Client: What is the target, and where is its site?

Consultant: It is a DUF2384 domain-containing protein from Mycobacteroides chelonae, possibly just one domain of it. The site is mostly helical, with some loops, and mixes nonpolar patches with polar and charged side chains. All structures and outcomes here come from computer modelling, with nothing measured.

Client: The target sequence is: MASGAVDAEPSLDPREVVMAQARMILGDPLAALVNGSLSEPADSGQRDVQFMRSSVALAAFRLVAERNGEGLAKNWLISANGMADEAPVDLLYQGRYSDVMAAAETLVLSQ

The starting nanobody, numbered sequentially along its chain, is: QVQLVESGGGLVQAGGSLRLSCAASGFTSSNKVTYWYRQAPGKEREWVAAIIGRSGSTRYADSVKGRFTISRDNAKNTVYLQMNSLKPEDTAVYYCNVYEIFIDGPEREYWGQGTQVTVSA

Predicted starting complex, target first:
């Protein structure tokens, strides 16, 4: 198994790829808050949830970071806003993806 | 200077309870997250629970959901981990970790020295 010895059976599952991207781009502390775990879920439905949370987190992060810098974008992800009292990572964890993207868009337009 | 001091570890029989404390001082930002991690001998450190400083929202690893509760006392600058229904596989050194993000970019991580929890069968 010459080729197998070089690389542990890598997954091409897009759900695992996006989680790895979230860990790389956001860092493990924020990725864990987004998903509630850094582990790969055993259940396929939970992997779909992890995929969605990570994908939307990255989209929102990139939108804010492009206009306002990575530090503000990360700070924003854990900041409880005004009257909502929920941070964007809380909205992501709850599956409120359109609310997250609307909040990101509102932030960048108000800048 | 930032300091984190864990306490409350010890030896307990399976099914028992312990409460860990993480006393914090020297932080200048309220925009932080406190985590509990644990590391058993010969194993990788694993995330256990988190509490977001601003929102107060909590997260738990699947292995501890329903048994462990993270909470805070802002007046004492202390975060707690209440551990109930303890199992031998919960045996580990438990670490308090604070992740702090400033609006102008810096990220800081701080670790305590750890407190030992041993759960006997």
């Amino acid at each position: 198994m010459a080729s197998g010895a070089v690389d542990a059976e890598p997954s091409l599952d897009p759900r695992e790829v996006v989680m790895a991207q979230a860990r790389m781009i956001l860092g493990d502390p924020l990725a864990a808050l987004v998903n509630g775990s850094l582990s790969e879920p055993a259940d396929s439905g939970q992997r779909d949830v992890q995929f969605m949370r990570s994908s939307v987190a990255l989209a929102a992060f990139r939108l804010v970071a492009e206009r306002n810098g990575e530090g503000l974008a990360k700070n924003w992800l854990i900041s409880a806003n005004g009257m909502a009292d929920e941070a964007p990572v809380d909205l992501l964890y709850q599956g409120r993806y359109s609310d997250v993207m609307a909040a990101a868009e509102t932030l960048v337009l108000s800048q | 200077q930032v300091q984190l001091v864990e306490s409350g570890g010890g030896l307990v029989q399976a099914g028992g309870s312990l409460r860990l404390s993480c006393a914090a001082s020297g932080f200048t930002s309220s925009n932080k997250v406190t985590y509990w991690y644990r590391q058993a001998p010969g194993k990788e450190r694993e995330w256990v629970a988190a509490i977001i400083g601003r929102s107060g929202s909590t997260r738990y690893a699947d292995s501890v959901k329903g048994r462990f509760t993270i909470s805070r006392d802002n007046a004492k600058n202390t975060v707690y981990l209440q551990m109930n229904s303890l199992k031998p596989e919960d045996t580990a050194v438990y670490y308090c970790n604070v992740y702090e993000i400033f609006i102008d970019g810096p990220e800081r991580e701080y670790w305590g020295q750890g407190t030992q929890v041993t759960v006997s069968a």

How do they meet?

Consultant: In CDR1, V33 and Y35 cover target L33, while N31 hydrogen-bonds to target N75 and S79. In CDR2, I52 also touches that leucine, and S55, S57 and R59 engage target D90. In CDR3, Y99 lies against target P29 and L30, I101 against target L30, K74, N75 and I78, and E107 pairs with target K74. This design is the current lead.

Client: What does I52->D/R54->W/Y99->S do?

Consultant: Predicted affinity decreases sharply, and the model cannot place the mutant reliably. Aspartate puts charge where isoleucine met target L33, and serine removes the ring against target P29 and L30. Either could plausibly hurt, while the replaced R54 only grazed the target.

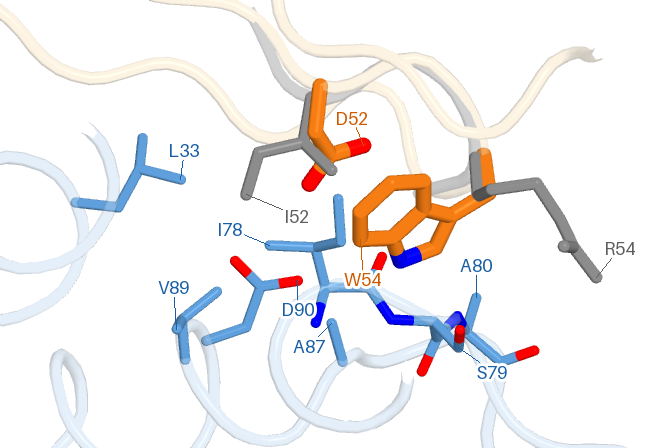
I52->D/R54->W overlaid on the earlier pose near target L33, I78 and A80, with old side chains gray, new ones orange and target residues blue. These views use one predicted model apiece and draw its polar contacts as dashes; the text goes by what most predictions agree on, which may be fewer bonds.

Client: And I52->L/R54->I/F102->V?

Consultant: The calculation strongly disfavors it. Leucine still touches target L33, and binder positions 54 and 102 remain peripheral, but binder Y35 loses its packing on L33. Leucine's different branching may disturb that cluster, though the contacts hardly explain so large a drop.

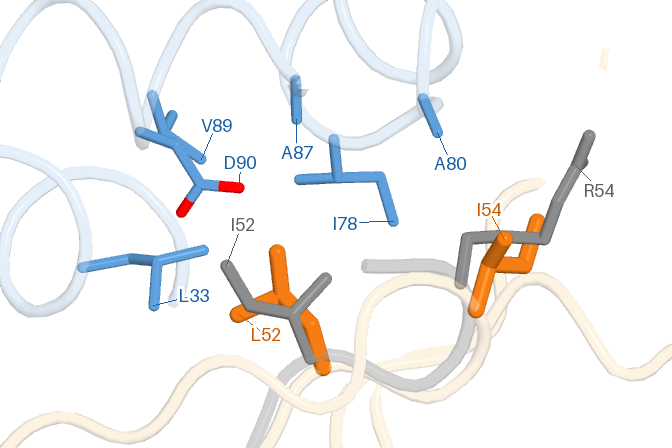
I52->L/R54->I beside target L33, I78 and A80.

Client: What about I52->L/Y99->H/G105->Y?

Consultant: It is much less likely to bind, by the model. Leucine again reaches target L33, but the smaller histidine keeps only target P29, losing L30. The new tyrosine finds no stable partner, and binder N31 loses its hydrogen bond to the target N75 backbone.

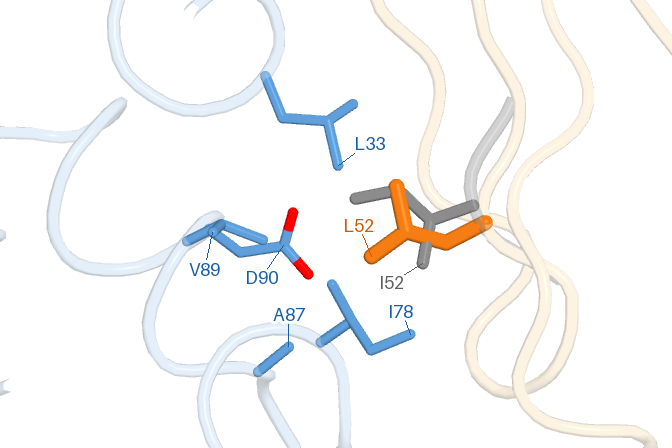
I52->L with target L33, I78 and V89.

Client: How does N31->D/I103->N/E107->D fare?

Consultant: The predicted effect is negative. Aspartate 31 merely touches target N75, giving up asparagine's hydrogen bonds. Binder N103 gains a bond to N75, and binder D107 keeps the salt bridge with target K74, but the binder's S55 side chain and I101 backbone lose their bonds. The polar losses seem to outweigh the gain.

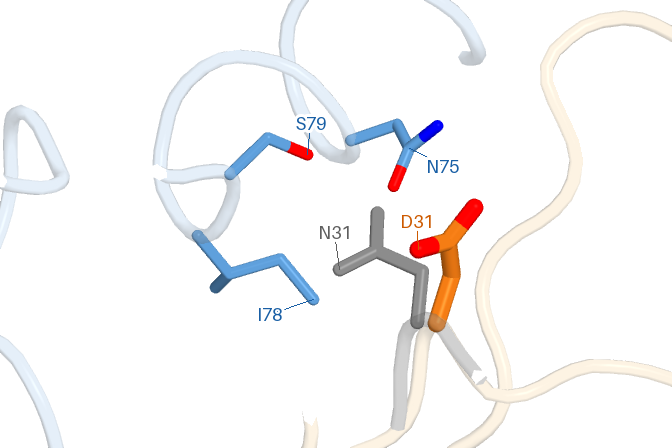
N31->D near target N75, I78 and S79.

Client: What happens with Y35->R/I52->V/E107->D?

Consultant: It is predicted to be very harmful. Arginine touches target P29 but loses tyrosine's bond to that backbone and its packing on target L33. Valine and aspartate preserve the old contacts, so I suspect the charged, flexible arginine suits this nonpolar patch poorly.

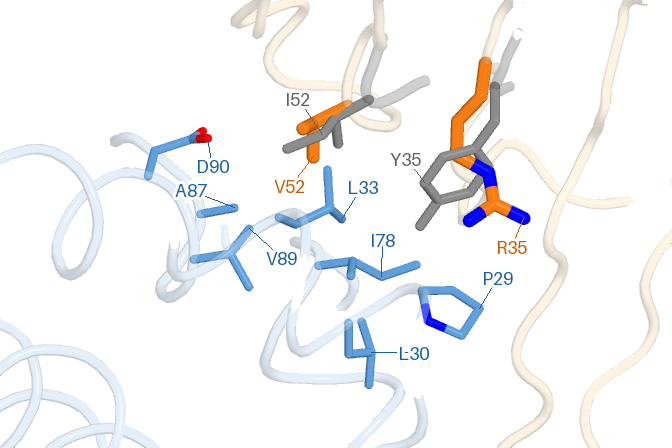
Y35->R/I52->V around target P29, L30 and L33.

Client: And R59->V/Y99->W/G105->A?

Consultant: Predicted affinity decreases greatly, with no dependable pose. Binder R59 formed a salt bridge with target D90, bonded to the backbones of target L33 and V89, and rested on target Y93. Valine cannot supply those polar links, a likely cost, although the other substitutions' effects cannot be separated out.

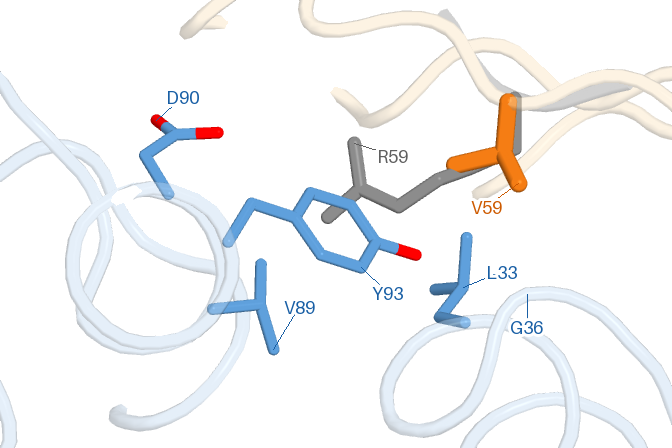
R59->V near target L33, V89, D90 and Y93.

Client: What comes of I52->H/Y99->L/I101->N?

Consultant: The model strongly disfavors it and finds no convincing arrangement. Histidine and asparagine bring polarity where isoleucines packed on target L33, L30 and I78, while leucine removes the ring beside target P29. Weakened hydrophobic packing is a reasonable guess.

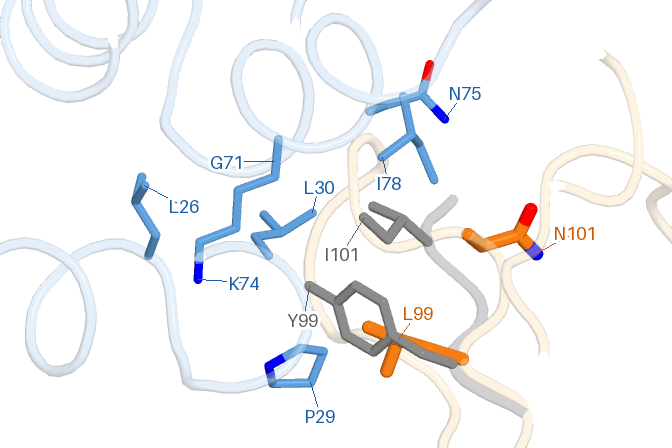
Y99->L/I101->N overlaid on the earlier pose near target P29, L30 and I78.

Client: How about R54->G/S55->V/I103->R?

Consultant: Predicted affinity increases, and this mutant becomes the current lead. Valine trades serine's hydrogen bond to target D90 for packing on target A80 and A87, whose methyl groups suit a small nonpolar partner. Binder R103 rests on target N75 and makes a backbone-to-backbone bond with target L72, where isoleucine only brushed past. Glycine removes a barely engaged side chain. The three share the credit.

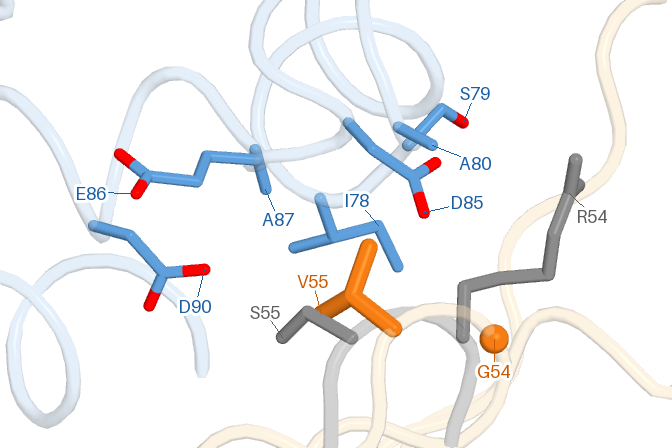
R54->G/S55->V beside target A80, A87 and D90.

Client: From there, what does N31->R/V55->T/R103->H do?

Consultant: It is less likely to bind, by the model. Arginine 31 touches target N75 but drops the contacts with target I78 and S79. The more polar threonine keeps target A80 and exchanges A87 for D85, while histidine loses the backbone bond to target L72. Each could contribute.

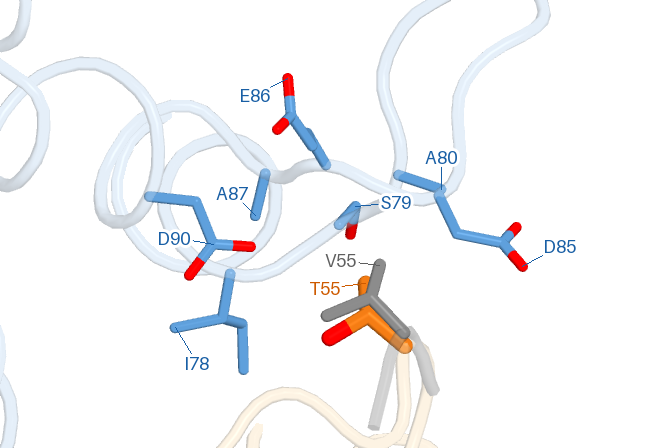
V55->T near target A80, D85 and A87.

Client: And Y99->W/I101->F/F102->P?

Consultant: The calculation favors it, making it the current lead, with the earlier three substitutions retained. Phenylalanine keeps isoleucine's contacts with target K74, N75 and I78 and extends to P29 and L30, suggesting that the ring fills this surface better. Tryptophan holds target P29 but releases L30, and proline stays peripheral. Binder R59 and E107 also gain packing on target L33 and K74, respectively. No substitution is isolated, and W99 also appeared in a disfavored mutant.

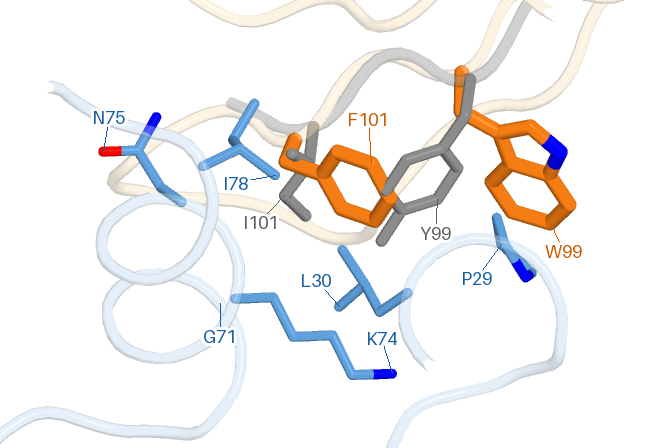
Y99->W/I101->F against target P29, L30, K74 and I78.

Client: What about Y35->F/I52->F/R59->V?

Consultant: The predicted effect is strongly negative. The pose shifts, and binder F52 spreads across target L33, V89 and Y93. However, binder F35 lacks the hydroxyl that bonded to the target P29 backbone, and valine 59 keeps only target Y93. New binder backbone bonds to target D90 apparently cannot replace arginine's network.

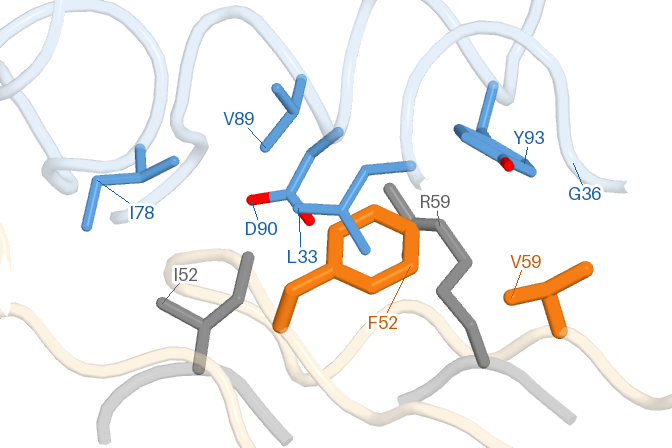
I52->F/R59->V among target L33, V89, D90 and Y93.

Client: How does Y35->H/S57->T/F101->L fare?

Consultant: Predicted affinity decreases steeply. Threonine preserves the bond to target D90, but histidine loses the one to the target P29 backbone. Leucine retains its backbone bond to target N75 yet packs only on target K74 and I78, perhaps being too small to span the patch.

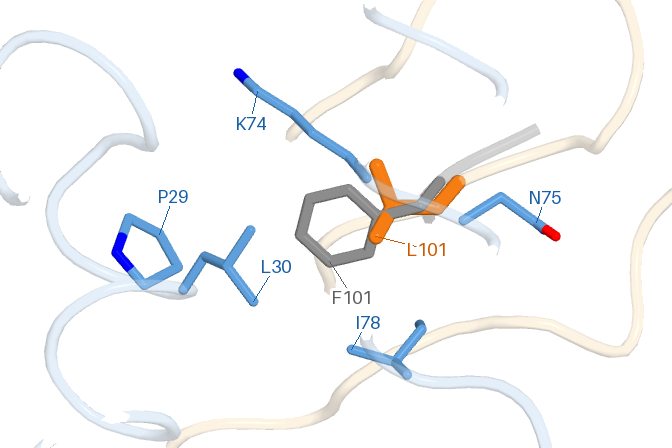
F101->L with target P29, L30, K74 and I78.

Client: And V55->H/R59->Y/F101->Y?

Consultant: This mutant is far less likely to bind, by the model. Binder H55 and Y59 both hydrogen-bond to target D90, but the salt bridge, arginine's backbone bonds and the packing on target A87 disappear. Binder Y101 keeps most ring contacts, losing target P29. Neutral hydrogen bonds may be a poor replacement for the charged pair.

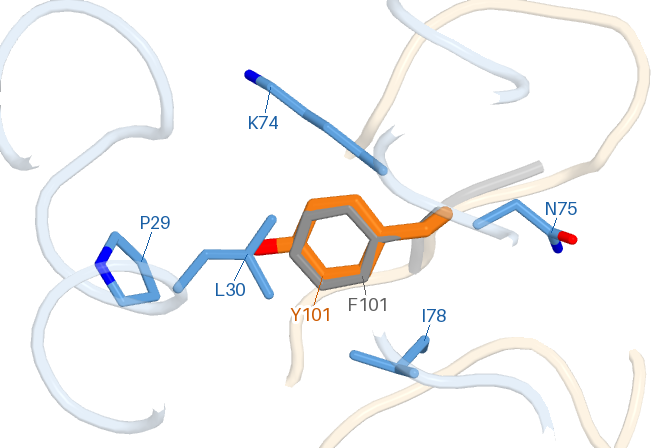
F101->Y near target P29, L30, N75 and I78.

Client: What does P102->A/G105->S/E107->K do?

Consultant: It is predicted to be highly harmful. Lysine replaces the glutamate paired with target K74 and finds no lasting contact, as might be expected of like charges. Alanine and serine contribute little directly, but may reshape CDR3, since binder F101 loses target P29.

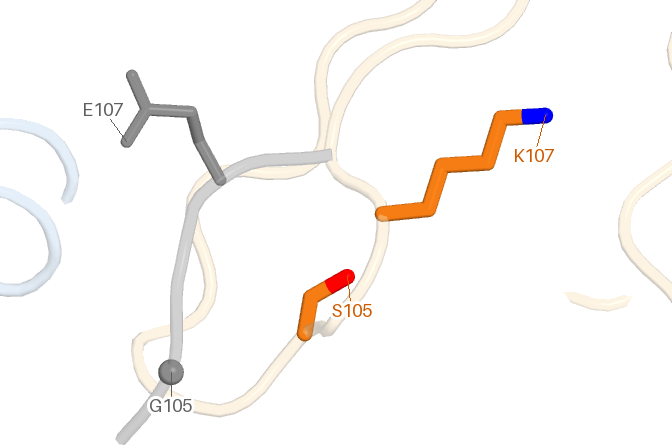
G105->S/E107->K, with the old binder overlaid on the new pose and no target residue near enough to draw.

Client: How about R59->G/F101->S/G105->K?

Consultant: The calculation disfavors it heavily and yields no trustworthy pose. Glycine removes the arginine linked to target D90, and serine removes the ring spanning target P29 to I78. Stripping both probably matters more than changing the peripheral G105.

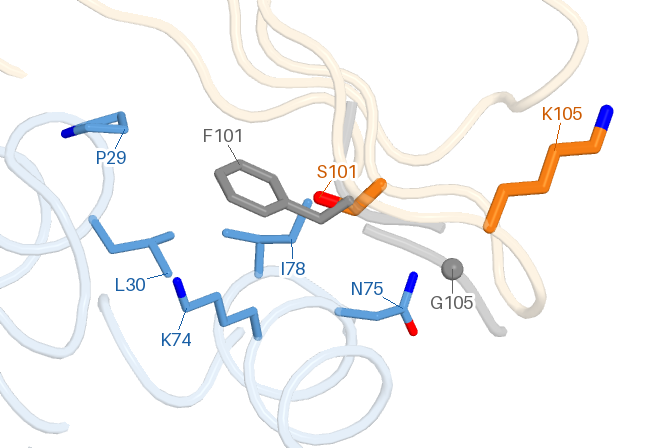
F101->S/G105->K overlaid on the earlier pose near target L30, K74, N75 and I78.

Client: And Y35->F/S57->L/E107->I?

Consultant: The predicted effect is very negative, and the placement is uncertain. These nonpolar side chains cannot make the former hydrogen bonds to target P29 and D90 or the salt bridge with target K74, which may explain the drop.

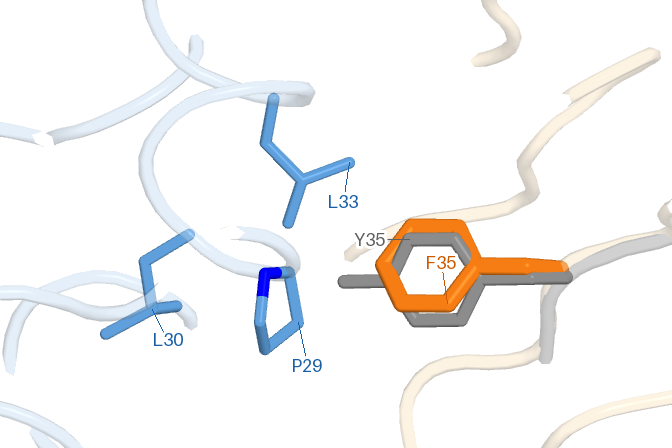
Y35->F overlaid on the earlier pose near target P29, L30 and L33.

Client: Which design comes out best overall?

Consultant: The one carrying R54->G/S55->V/Y99->W/I101->F/F102->P/I103->R. Its predicted affinity is far above the start's, and its modelled interface is confident.

Its sequence is: QVQLVESGGGLVQAGGSLRLSCAASGFTSSNKVTYWYRQAPGKEREWVAAIIGGVGSTRYADSVKGRFTISRDNAKNTVYLQMNSLKPEDTAVYYCNVWEFPRDGPEREYWGQGTQVTVSA

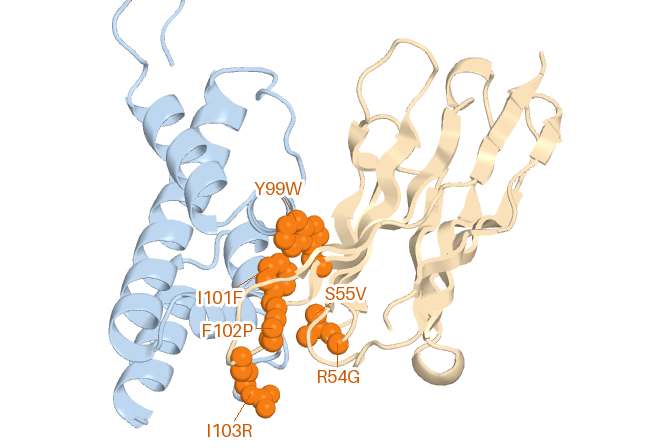
The final complex, with the target pale blue, the binder pale orange and side chains that differ from the start as orange spheres.

Client: So what does this target want from a binder?

Consultant: The predictions favor nonpolar packing held in place by specific polar links. On the binder, that means phenylalanine at 101 across target P29, L30, K74, N75 and I78, an aromatic ring at 99 beside target P29, and V33 and I52 on target L33. A small hydrophobic residue at 55 suits target A80 and A87, while framework W47 covers target G36 and S37.

For the polar links, they favor binder R59 and S57 facing target D90, E107 facing target K74, Y35 bonded to the target P29 backbone, and R103 lying along target L72 and N75.

Disfavored mutants include those that replace binder R59, Y35 or I52, shrink position 101 or make it polar, or remove the negative charge at 107. Even conservative swaps at 52 appear only in disfavored mutants. Because substitutions always come in groups, these preferences remain inferences.